# Fitting an antibody Fv to a DUF960 domain-containing protein

The target is a DUF960 domain-containing protein from Mycoplasmatota.

Target sequence: MMKHKCTFSRSTRYLTRGISETVPLEIQIFMWSEIDKVVVAEQVDYLQVFEFKVKENHIEIEHRQEDPAYKKVHKVKKLNDYISLDQIKVFVIDDIDHSTMLLSSEY

Starting design, VH then VL, each chain numbered sequentially: VH: QVQLVQSGAEVKKPGASVKVSCKASGYTSTSFVMHWVRQAPGQRLEWMGWILSYFDKTRYSQKFQDRVTITRDTSTTTAYMELSSLRSEDTAVYYCALLLSRSPRNVFDIWGQGTMVTVSS VL: DIVMTQSPDSLAVSLGERATINCKSSQSIPVSENQQFTLAWYQQKPGQPPNLLIYWVSTRASGVPDRFSGSGSGTDFTLTISSLQAEDVAVYYCHQNYGTDYTFGGGTKVEIK

Predicted complex (target, then binder):
Amino acid sequence: MMKHKCTFSRSTRYLTRGISETVPLEIQIFMWSEIDKVVVAEQVDYLQVFEFKVKENHIEIEHRQEDPAYKKVHKVKKLNDYISLDQIKVFVIDDIDHSTMLLSSEY
Amino acid sequence: QVQLVQSGAEVKKPGASVKVSCKASGYTSTSFVMHWVRQAPGQRLEWMGWILSYFDKTRYSQKFQDRVTITRDTSTTTAYMELSSLRSEDTAVYYCALLLSRSPRNVFDIWGQGTMVTVSS
Amino acid sequence: DIVMTQSPDSLAVSLGERATINCKSSQSIPVSENQQFTLAWYQQKPGQPPNLLIYWVSTRASGVPDRFSGSGSGTDFTLTISSLQAEDVAVYYCHQNYGTDYTFGGGTKVEIK
């Protein structure tokens, strides 16, 4: 069964207070930029997940979706300013006429 | 207090390239988002692109994407903009602009002083 | 891309009088502060880089005097200077970071009449 085409249109992108208070702006821009790549490939799920794991020598940012299955892990330099992102999970949900970036704890 | 300090004015011939630097003085993080904007004499401001320094990821405006390269040096908190195949219409003031990462807004909070690039035969 | 059209191109206003600058976008722009992408206004004085005045359509940046206000929704936006001062002589630009490319309006030059 084909899913309805998700667009994550730039015209209707929202974020919650939790995101604006917790996630640095550069990280927000990065996450939207990664979603844009998936949308261009036209293999996009309505739910995008970004999960942050602070490791010994780096931070892993896992971007995934369930259907079609997709996962990409970004390994980036460990910065003191970004250690607080450890174990944070971000959802980006396309609701047809808008999309919202929110913390999983706000779902 | 953060300041953006740009390299000095340059005079170039058509067909050459120019590389403008922009150092974020007083900025303690190696993570920054830098934009480049130009303004030809008497003309509107034109956005050229951005770099996410932490990710080394760039995005360029459609107009400049085949001629612009934005890079960074995280150790010195410096961004660079290189424009190739210069033409006389590339004569402009080139600005860098920084987004403050702790602000929830996506606007040009801090601007460099500008770098005049003159392209003349 | 979103085209930003400002009017008028230039405006001469007596000291203490109201200056009104219009900006029209080719596509609707959201006005909510819960959006990452928005409409802003910049002031550029002669020989200086631009300076942020207004963001999220109507929010004044830090240190911007109360005489500056922004309003609008959809495709129509306005910057108002309620009582023009001598130091307000500048070119004013609207700006959007909503579209694929970030674009500025053509500018409105404000002068003392």
């Amino acid at each position: 069964m084909m899913k309805h085409k998700c667009t994550f249109s730039r015209s209707t992108r929202y974020l919650t207070r939790g995101i604006s208070e917790t996630v640095p702006l550069e990280i927000q821009i990065f996450m939207w930029s990664e979603i844009d790549k998936v949308v261009v490939a036209e293999q996009v799920d309505y739910l995008q997940v970004f999960e942050f794991k602070v490791k010994e020598n780096h931070i892993e940012i896992e971007h995934r979706q369930e259907d079609p299955a997709y996962k990409k892990v970004h390994k980036v330099k460990k910065l003191n300013d970004y250690i607080s992102l450890d174990q944070i999970k971000v959802f980006v949900i396309d609701d047809i006429d808008h999309s919202t970036m929110l913390l999983s704890s706000e779902y | 207090q953060v300041q953006l300090v740009q390299s000095g004015a340059e005079v170039k011939k058509p067909g050459a390239s120019v590389k403008v630097s922009c150092k974020a003085s007083g900025y303690t993080s190696t993570s920054f988002v830098m934009h480049w904007v130009r303004q030809a004499p008497g003309q509107r401001l034109e956005w050229m692109g951005w770099i996410l320094s932490y990710f080394d990821k760039t995005r360029y405006s459609q107009k400049f994407q085949d001629r612009v390269t934005i890079t960074r040096d995280t150790s010195t908190t410096t961004a660079y903009m290189e424009l190739s195949s210069l033409r006389s219409e590339d004569t402009a003031v080139y600005y860098c602009a920084l987004l403050l990462s702790r602000s929830p807004r996506n606007v040009f909070d801090i601007w460099g002083q500008g770098t005049m690039v003159t392209v003349s035969s | 891309d979103i085209v930003m059209t400002q009017s008028p191109d230039s405006l001469a206003v007596s000291l203490g009088e109201r200056a009104t600058i219009n900006c029209k976008s080719s596509q609707s722009i959201p006005v909510s502060e819960n959006q990452q992408f928005t409409l802003a206004w910049y002031q550029q004085k002669p020989g200086q880089p631009p300076n942020l005045l207004i963001y999220w359509v109507s929010t004044r940046a830090s240190g911007v005097p109360d005489r500056f206000s922004g309003s609008g929704s959809g495709t129509d936006f306005t910057l108002t200077i309620s009582s023009l001062q001598a130091e307000d002589v500048a070119v004013y630009y609207c700006h959007q970071n909503y579209g694929t490319d970030y674009t500025f309006g053509g500018g409105t030059k404000v002068e003392i009449k």

The structures here are computed, and so is every verdict on whether an edit raises, lowers or preserves binding; nothing is measured.

## 1. VH S31->M + VH R102->H + VL F37->Y + VL G99->E

What happens when four loops change at once: S31->M in CDR-H1, R102->H in CDR-H3, F37->Y in CDR-L1 and G99->E in CDR-L3?

Prediction: predicted affinity decreases, and the starting design remains the current lead. VH S31 hydrogen-bonds to the target's E26 and Y82; M31 touches both, and I27, but without those bonds. VH H102 gains contact with target P24. On VL, Y37 gives up F37's contacts with target R10 and R13, and E99 loses G99's backbone hydrogen bond to R10. Lost polar bonds probably matter, though the four edits can't be separated.

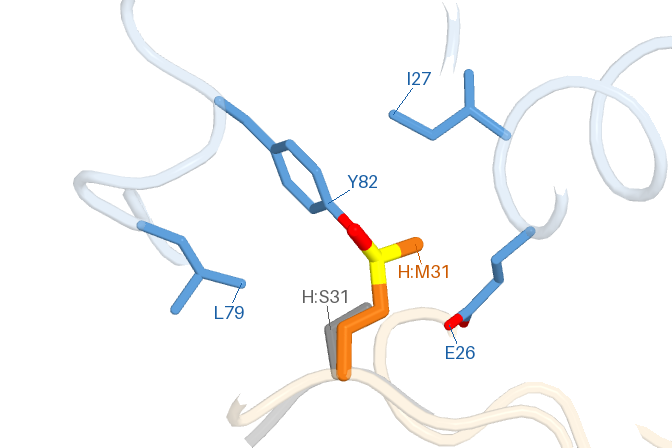
Close-up of VH S31->M, old side chain gray and new one orange, with target residues E26, I27, L79 and Y82 in blue. These views use one predicted model apiece and draw its polar contacts as dashes; a bond that most other predictions lack is treated as absent in the text.

## 2. VH F32->Y + VH F55->L

How does the interface respond to F32->Y in CDR-H1 together with F55->L in CDR-H2?

Prediction: the pair is strongly disfavored by the calculation, so the current lead stays. VH F55 lies against the target's E26, I27, F30, I61 and V76. L55 keeps most of that contact and adds a backbone hydrogen bond to E26, but loses I61, while neighboring VH S53 loses its own backbone bond to E26. Position 32 only grazes E26 either way. A likely reason is that leucine, smaller and not aromatic, fills this greasy patch less well.

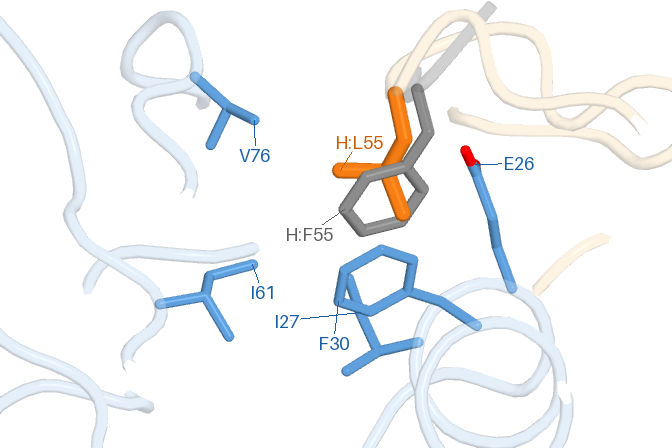
Close-up of VH F55->L with target residues E26, I27, F30, I61 and V76.

## 3. VL Y98->N

What if a large aromatic residue in CDR-L3 becomes a small polar one, Y98->N?

Prediction: computed binding goes up, and this variant becomes the current lead. VL Y98 rests against the target's R10 and S11; N98 keeps R10 and lets S11 go. Nearby, VL Q36 gains contact with target R13. The edit is alone, so the predicted gain belongs to it, but the contacts barely account for it. Perhaps a bulky ring is simply not needed here.

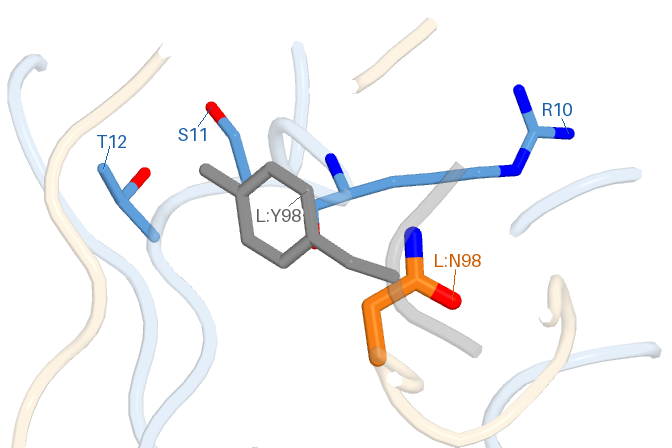
Close-up of VL Y98->N with target residues R10, S11 and T12.

## 4. VL Q36->V + VL G99->Y

Now two light-chain positions change, Q36->V in CDR-L1 and G99->Y in CDR-L3. Which way does the balance tip?

Prediction: the pair is predicted to strengthen binding and is carried forward as the current lead. VL V36 keeps the backbone-to-backbone hydrogen bond with target R13 and the contacts with R13 and L15, and adds W32. VL G99 scarcely reaches target I29, whereas Y99 lies against L25, Q28, I29 and W32 and hydrogen-bonds to Q28. The new aromatic surface is a plausible source of the gain, but the trial doesn't divide credit between the edits.

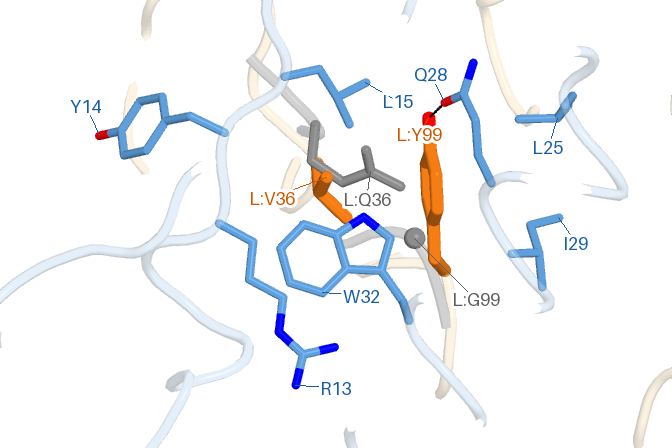
Close-up of VL Q36->V and VL G99->Y with target residues R13, Y14, L15, L25, Q28, I29 and W32.

## 5. VH W50->R + VH L52->V

Can the base of CDR-H2 take a charge and a shorter side chain, W50->R with L52->V?

Prediction: binding is predicted to weaken greatly, and the current lead is unchanged. VH W50 covers the target's I29, which R50 hardly meets. VH L52 touches E26, I29 and F30; V52 keeps only E26. The backbone hydrogen bonds from VH S53 and Y54 to E26 vanish too. Presumably a charged residue and a shortened one suit nonpolar I29 and F30 poorly, though the two edits' shares are unknown.

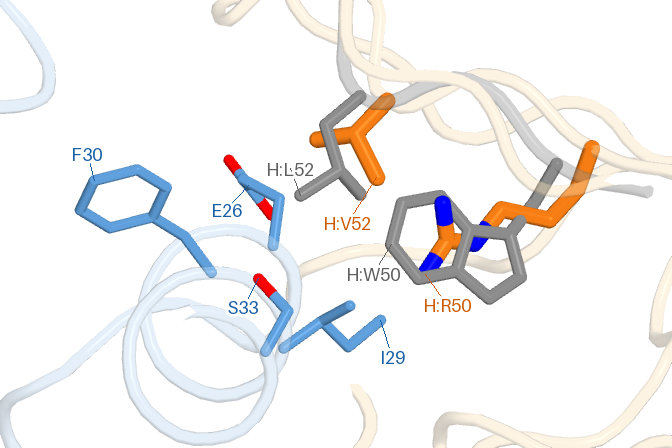
Close-up of VH W50->R and VH L52->V with target residues E26, I29, F30 and S33.

## 6. VH L52->E + VH S53->D

What do two neighboring acids do in the same loop, L52->E beside S53->D?

Prediction: computed binding drops sharply, leaving the current lead in place. The binder is modelled in a different pose. VH L52 no longer meets the target's E26, I29 and F30; E52 instead contacts S9 and bonds through its side chain to the backbone of R10. VH S53's backbone bond to E26 gives way to a salt bridge from D53 to R10. The likely cause is charge: acids are drawn to basic R10 and poorly matched to a site holding E26.

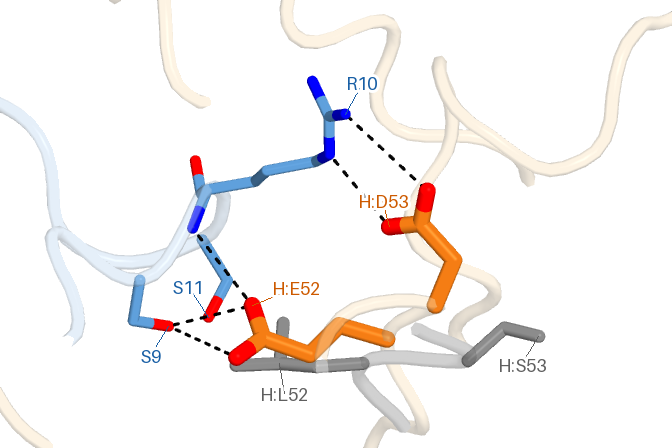
Close-up of VH L52->E and VH S53->D, the old binder laid onto the new pose, with target residues S9, R10 and S11.

## 7. VH Y54->W + VL D101->L

One aromatic replaces another in CDR-H2, Y54->W, while CDR-L3 loses an acid, D101->L. Does the total move?

Prediction: predicted affinity holds about level, so the current lead stays. VH W54 keeps Y54's backbone hydrogen bond to target E26 and its side-chain bond to the backbone of K77. It still touches I27, V76, L79 and Y82, and trades contact with K77 itself for I59 and I61. VL L101 loses D101's salt bridge with target R10. Similar aromatic character may explain the steadiness at 54, but a gain and a loss could also be cancelling.

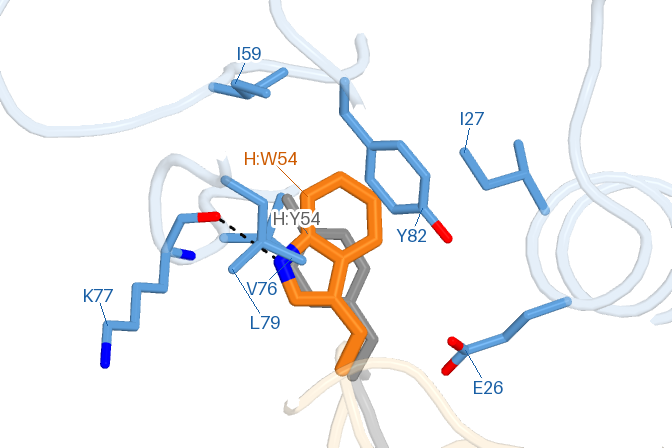
Close-up of VH Y54->W with target residues E26, I27, I59, V76, K77, L79 and Y82.

## 8. VL F37->D

What follows when an aromatic residue in CDR-L1 becomes an acid, F37->D?

Prediction: the calculation finds no real difference, and the current lead is kept. In this lead VL F37 touches only the target's S11, and D37 has no lasting target contact. VH F32 gains a backbone hydrogen bond to E26, while VL T100 loses its contact with R10. With so little resting on F37, there is probably little to lose.

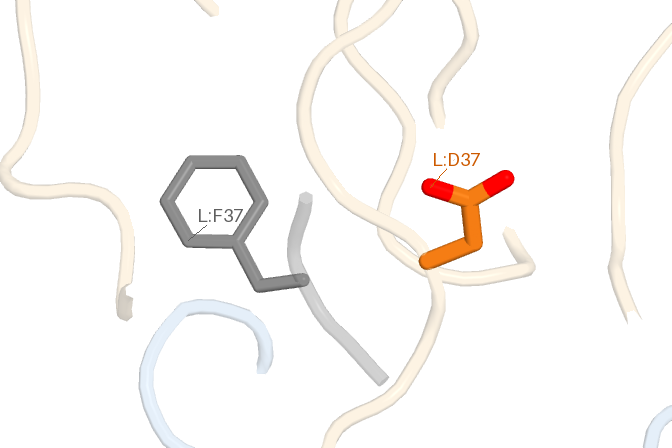
Close-up of VL F37->D, the old binder laid onto the new pose, with no target residue close enough to be drawn.

## 9. VH K57->E

Suppose the charge at the edge of CDR-H2 is reversed, K57->E. What then?

Prediction: computed binding is essentially unchanged; the current lead stands. VH K57 forms a salt bridge with the target's E34 and sits near like-charged K37. E57 reverses the arrangement, pairing with K37 and sitting near E34. The hydrogen bond to target S33 survives. Since the target offers both charges here, either sign can probably find a partner.

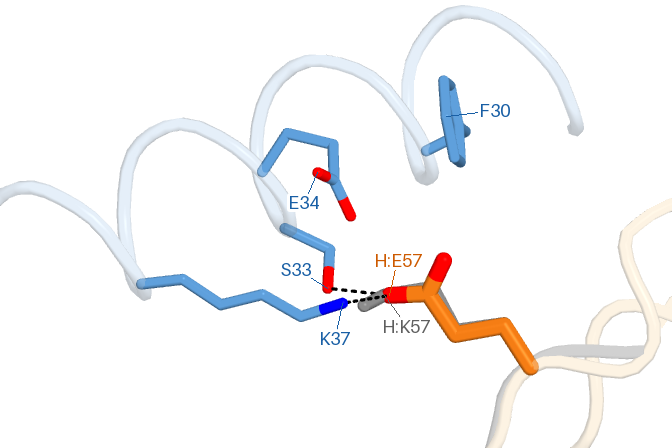
Close-up of VH K57->E with target residues F30, S33, E34 and K37.

## 10. VH L52->I + VH F55->W + VH K57->R + VH N106->S

Three edits fall in CDR-H2, L52->I, F55->W and K57->R, and one in CDR-H3, N106->S. How do they fare together?

Prediction: the set is heavily disfavored by the calculation, and the current lead remains. VH I52 loses contact with target I29, and W55 loses E26 and I61. VH R57 keeps K57's bonds to S33 and E34, while S106 lets go of L25. VH S31 and S53 also lose their hydrogen bonds to E26. A reshaped nonpolar side chain at 52 or 55 may fit less well, but no single edit can be blamed.

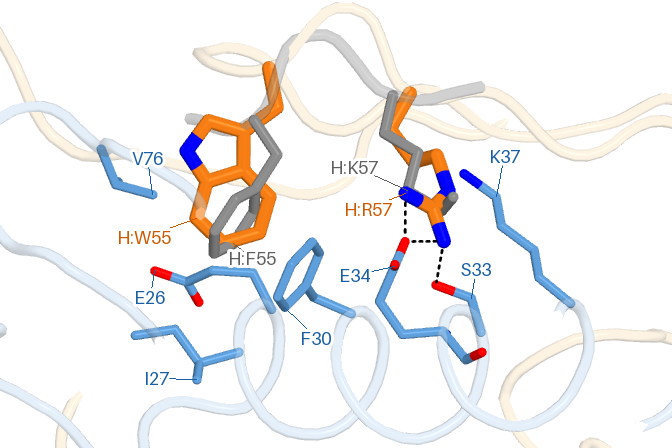
Close-up of VH F55->W and VH K57->R with target residues E26, I27, F30, S33, E34, K37 and V76.

## 11. VH L100->F + VL D101->W

Does extra aromatic bulk help in the third loops, with L100->F in CDR-H3 and D101->W in CDR-L3?

Prediction: predicted affinity goes down, and the current lead holds. VH position 100 only brushes the target's L25 before and after. VL D101 has a salt bridge with target R10; W101 merely lies against it. Losing the opposite charge may contribute, yet D101->L lost the same bridge in trial 7 without a predicted net cost, so the contacts don't settle the matter.

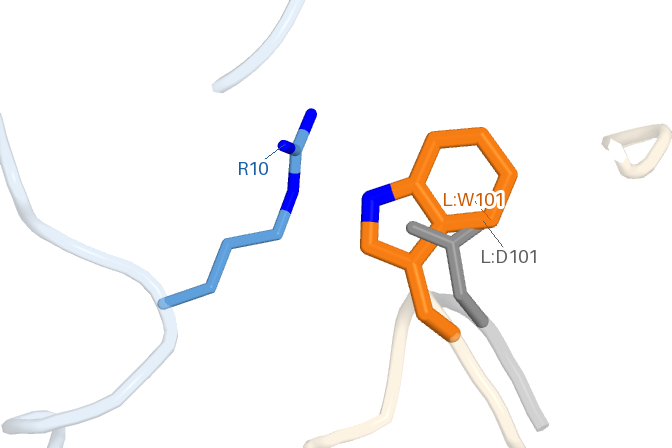
Close-up of VL D101->W with target residue R10.

## 12. VH T30->I + VH Y54->L + VH S103->T + VL P30->A

Here the edits are T30->I in CDR-H1, Y54->L in CDR-H2, S103->T in CDR-H3 and P30->A in CDR-L1. What is their sum?

Prediction: the combination is favored by the calculation and becomes the current lead. VH I30 now lies against target K77 and L79, where T30 barely reached L79. VH L54 keeps the backbone hydrogen bond to E26 and contacts with V76 and Y82, but gives up I27, K77, L79 and the side-chain bond to K77's backbone. VH T103 and VL A30 make only slight contact, as their predecessors did. Nonpolar I30 may make up for what L54 releases; the trial can't prove it.

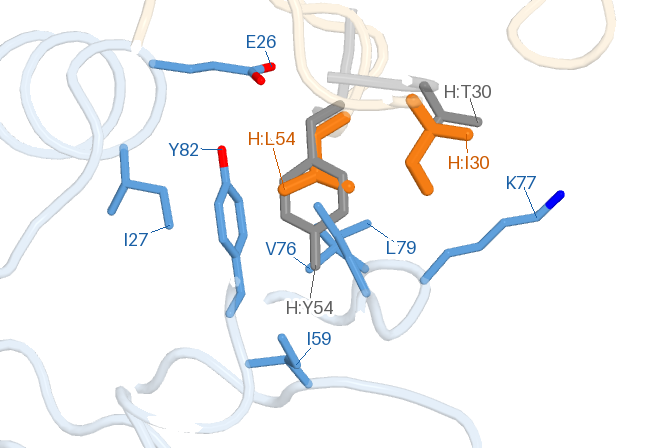
Close-up of VH T30->I and VH Y54->L with target residues E26, I27, I59, V76, K77, L79 and Y82.

## 13. VH F55->H + VH T103->V + VL Y99->N + VL T100->N

What becomes of the complex with F55->H in CDR-H2, T103->V in CDR-H3, and Y99->N + T100->N in CDR-L3?

Prediction: binding is predicted to weaken severely, so the current lead stays. The model finds no placement it can trust, so new contacts can't be read. At stake are VH F55's contacts with target E26, I27, F30, I61 and V76, VL Y99's with L25, Q28, I29 and W32, and VL T100's hydrogen bond to D36. Replacing two large aromatic contacts with smaller, more polar groups is a plausible cause, but the four edits remain entangled.

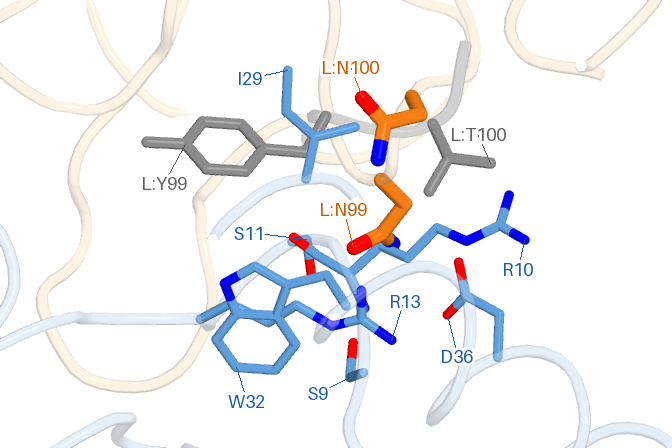
Close-up of VL Y99->N and VL T100->N, the variant laid onto the earlier design's pose, with target residues S9, R10, S11, R13, I29, W32 and D36.

## 14. VH L52->I + VH L54->Y

Tyrosine returns to position 54, L54->Y, alongside L52->I, both in CDR-H2. Is the result familiar?

Prediction: computed binding falls a long way, and the current lead is retained. VH I52 again loses target I29. VH Y54 touches K77 and L79 but loses L54's backbone hydrogen bond to E26 and its contacts with V76 and Y82. Tyrosine served at 54 in earlier leads, when residue 30 was threonine; beside the larger I30 it may be short of room. The I52 edit could equally be responsible.

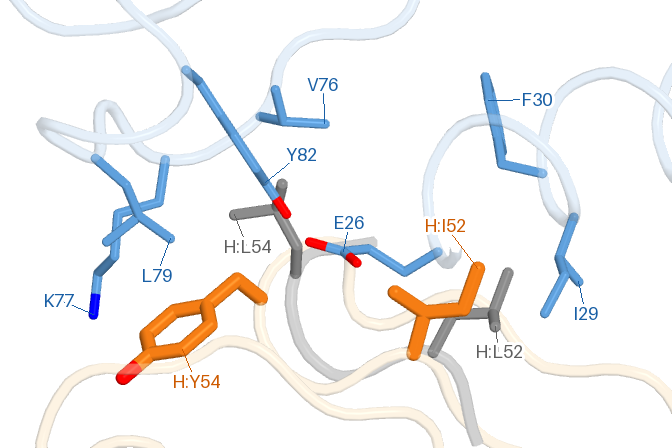
Close-up of VH L52->I and VH L54->Y with target residues E26, I29, F30, V76, K77, L79 and Y82.

## 15. VH L54->D

And if position 54 in CDR-H2 carries an acid, L54->D?

Prediction: this single edit is strongly disfavored by the calculation, and the current lead is untouched. VH D54 keeps the backbone hydrogen bond to target E26 but loses V76, and its negative charge sits close to E26's. VH I30 loses K77 and L79, and VH S31 loses its bond to E26. Repulsion between like charges, in a spot that had held a nonpolar side chain, is the likely reason.

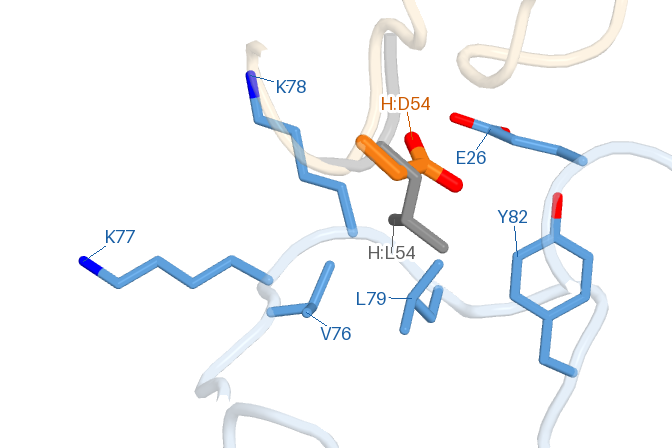
Close-up of VH L54->D with target residues E26, V76, K77, K78, L79 and Y82.

## What this target wants from a binder

The best design overall is the lead from trial 12, predicted to bind far more strongly than the start. It carries VH T30->I + Y54->L + S103->T and VL P30->A + Q36->V + Y98->N + G99->Y.

Final design, VH then VL: VH: QVQLVQSGAEVKKPGASVKVSCKASGYTSISFVMHWVRQAPGQRLEWMGWILSLFDKTRYSQKFQDRVTITRDTSTTTAYMELSSLRSEDTAVYYCALLLSRTPRNVFDIWGQGTMVTVSS VL: DIVMTQSPDSLAVSLGERATINCKSSQSIAVSENQVFTLAWYQQKPGQPPNLLIYWVSTRASGVPDRFSGSGSGTDFTLTISSLQAEDVAVYYCHQNNYTDYTFGGGTKVEIK

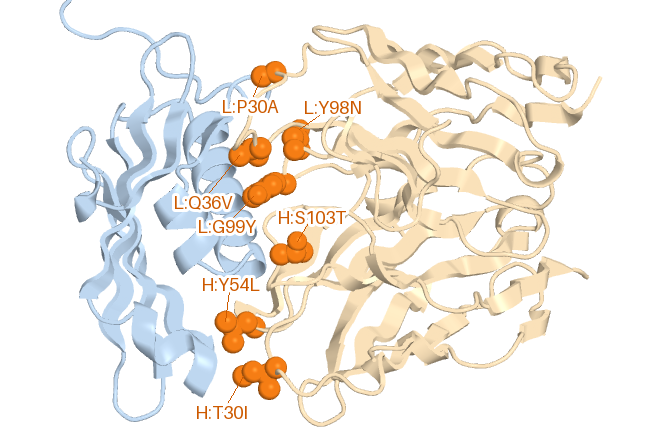
The whole final complex, target pale blue and binder pale orange, with the side chains that differ from the start shown as orange spheres.

The predictions favor a nonpolar CDR-H2 set against the target's I29, F30 and V76. VH L52 and F55 look like the core: every replacement tried at either falls far behind, though always in company with other edits. W50 belongs to the same surface, and its one replacement, arginine, fares badly alongside L52->V. At 54, leucine works beside I30, and tyrosine or tryptophan serves beside T30; aspartate is clearly disfavored on its own.

Around target E26, the predictions favor small or neutral residues that leave its hydrogen bonds intact, such as VH S31 and S53, and advise against added acids. On the light chain, Y99 offers a broad aromatic contact with L25, I29 and W32, and V36 suits the neighborhood of R13 and W32, though the two arrived together. Asparagine at 98 is favored on its own evidence.

The edges are more forgiving. VH 57 accepts either charge, and VL F37 can become aspartate at no predicted cost. VL D101 pairs with R10, but its value is unsettled. The predictions therefore favor keeping the CDR-H2 core and exploring the rim, ideally one edit at a time.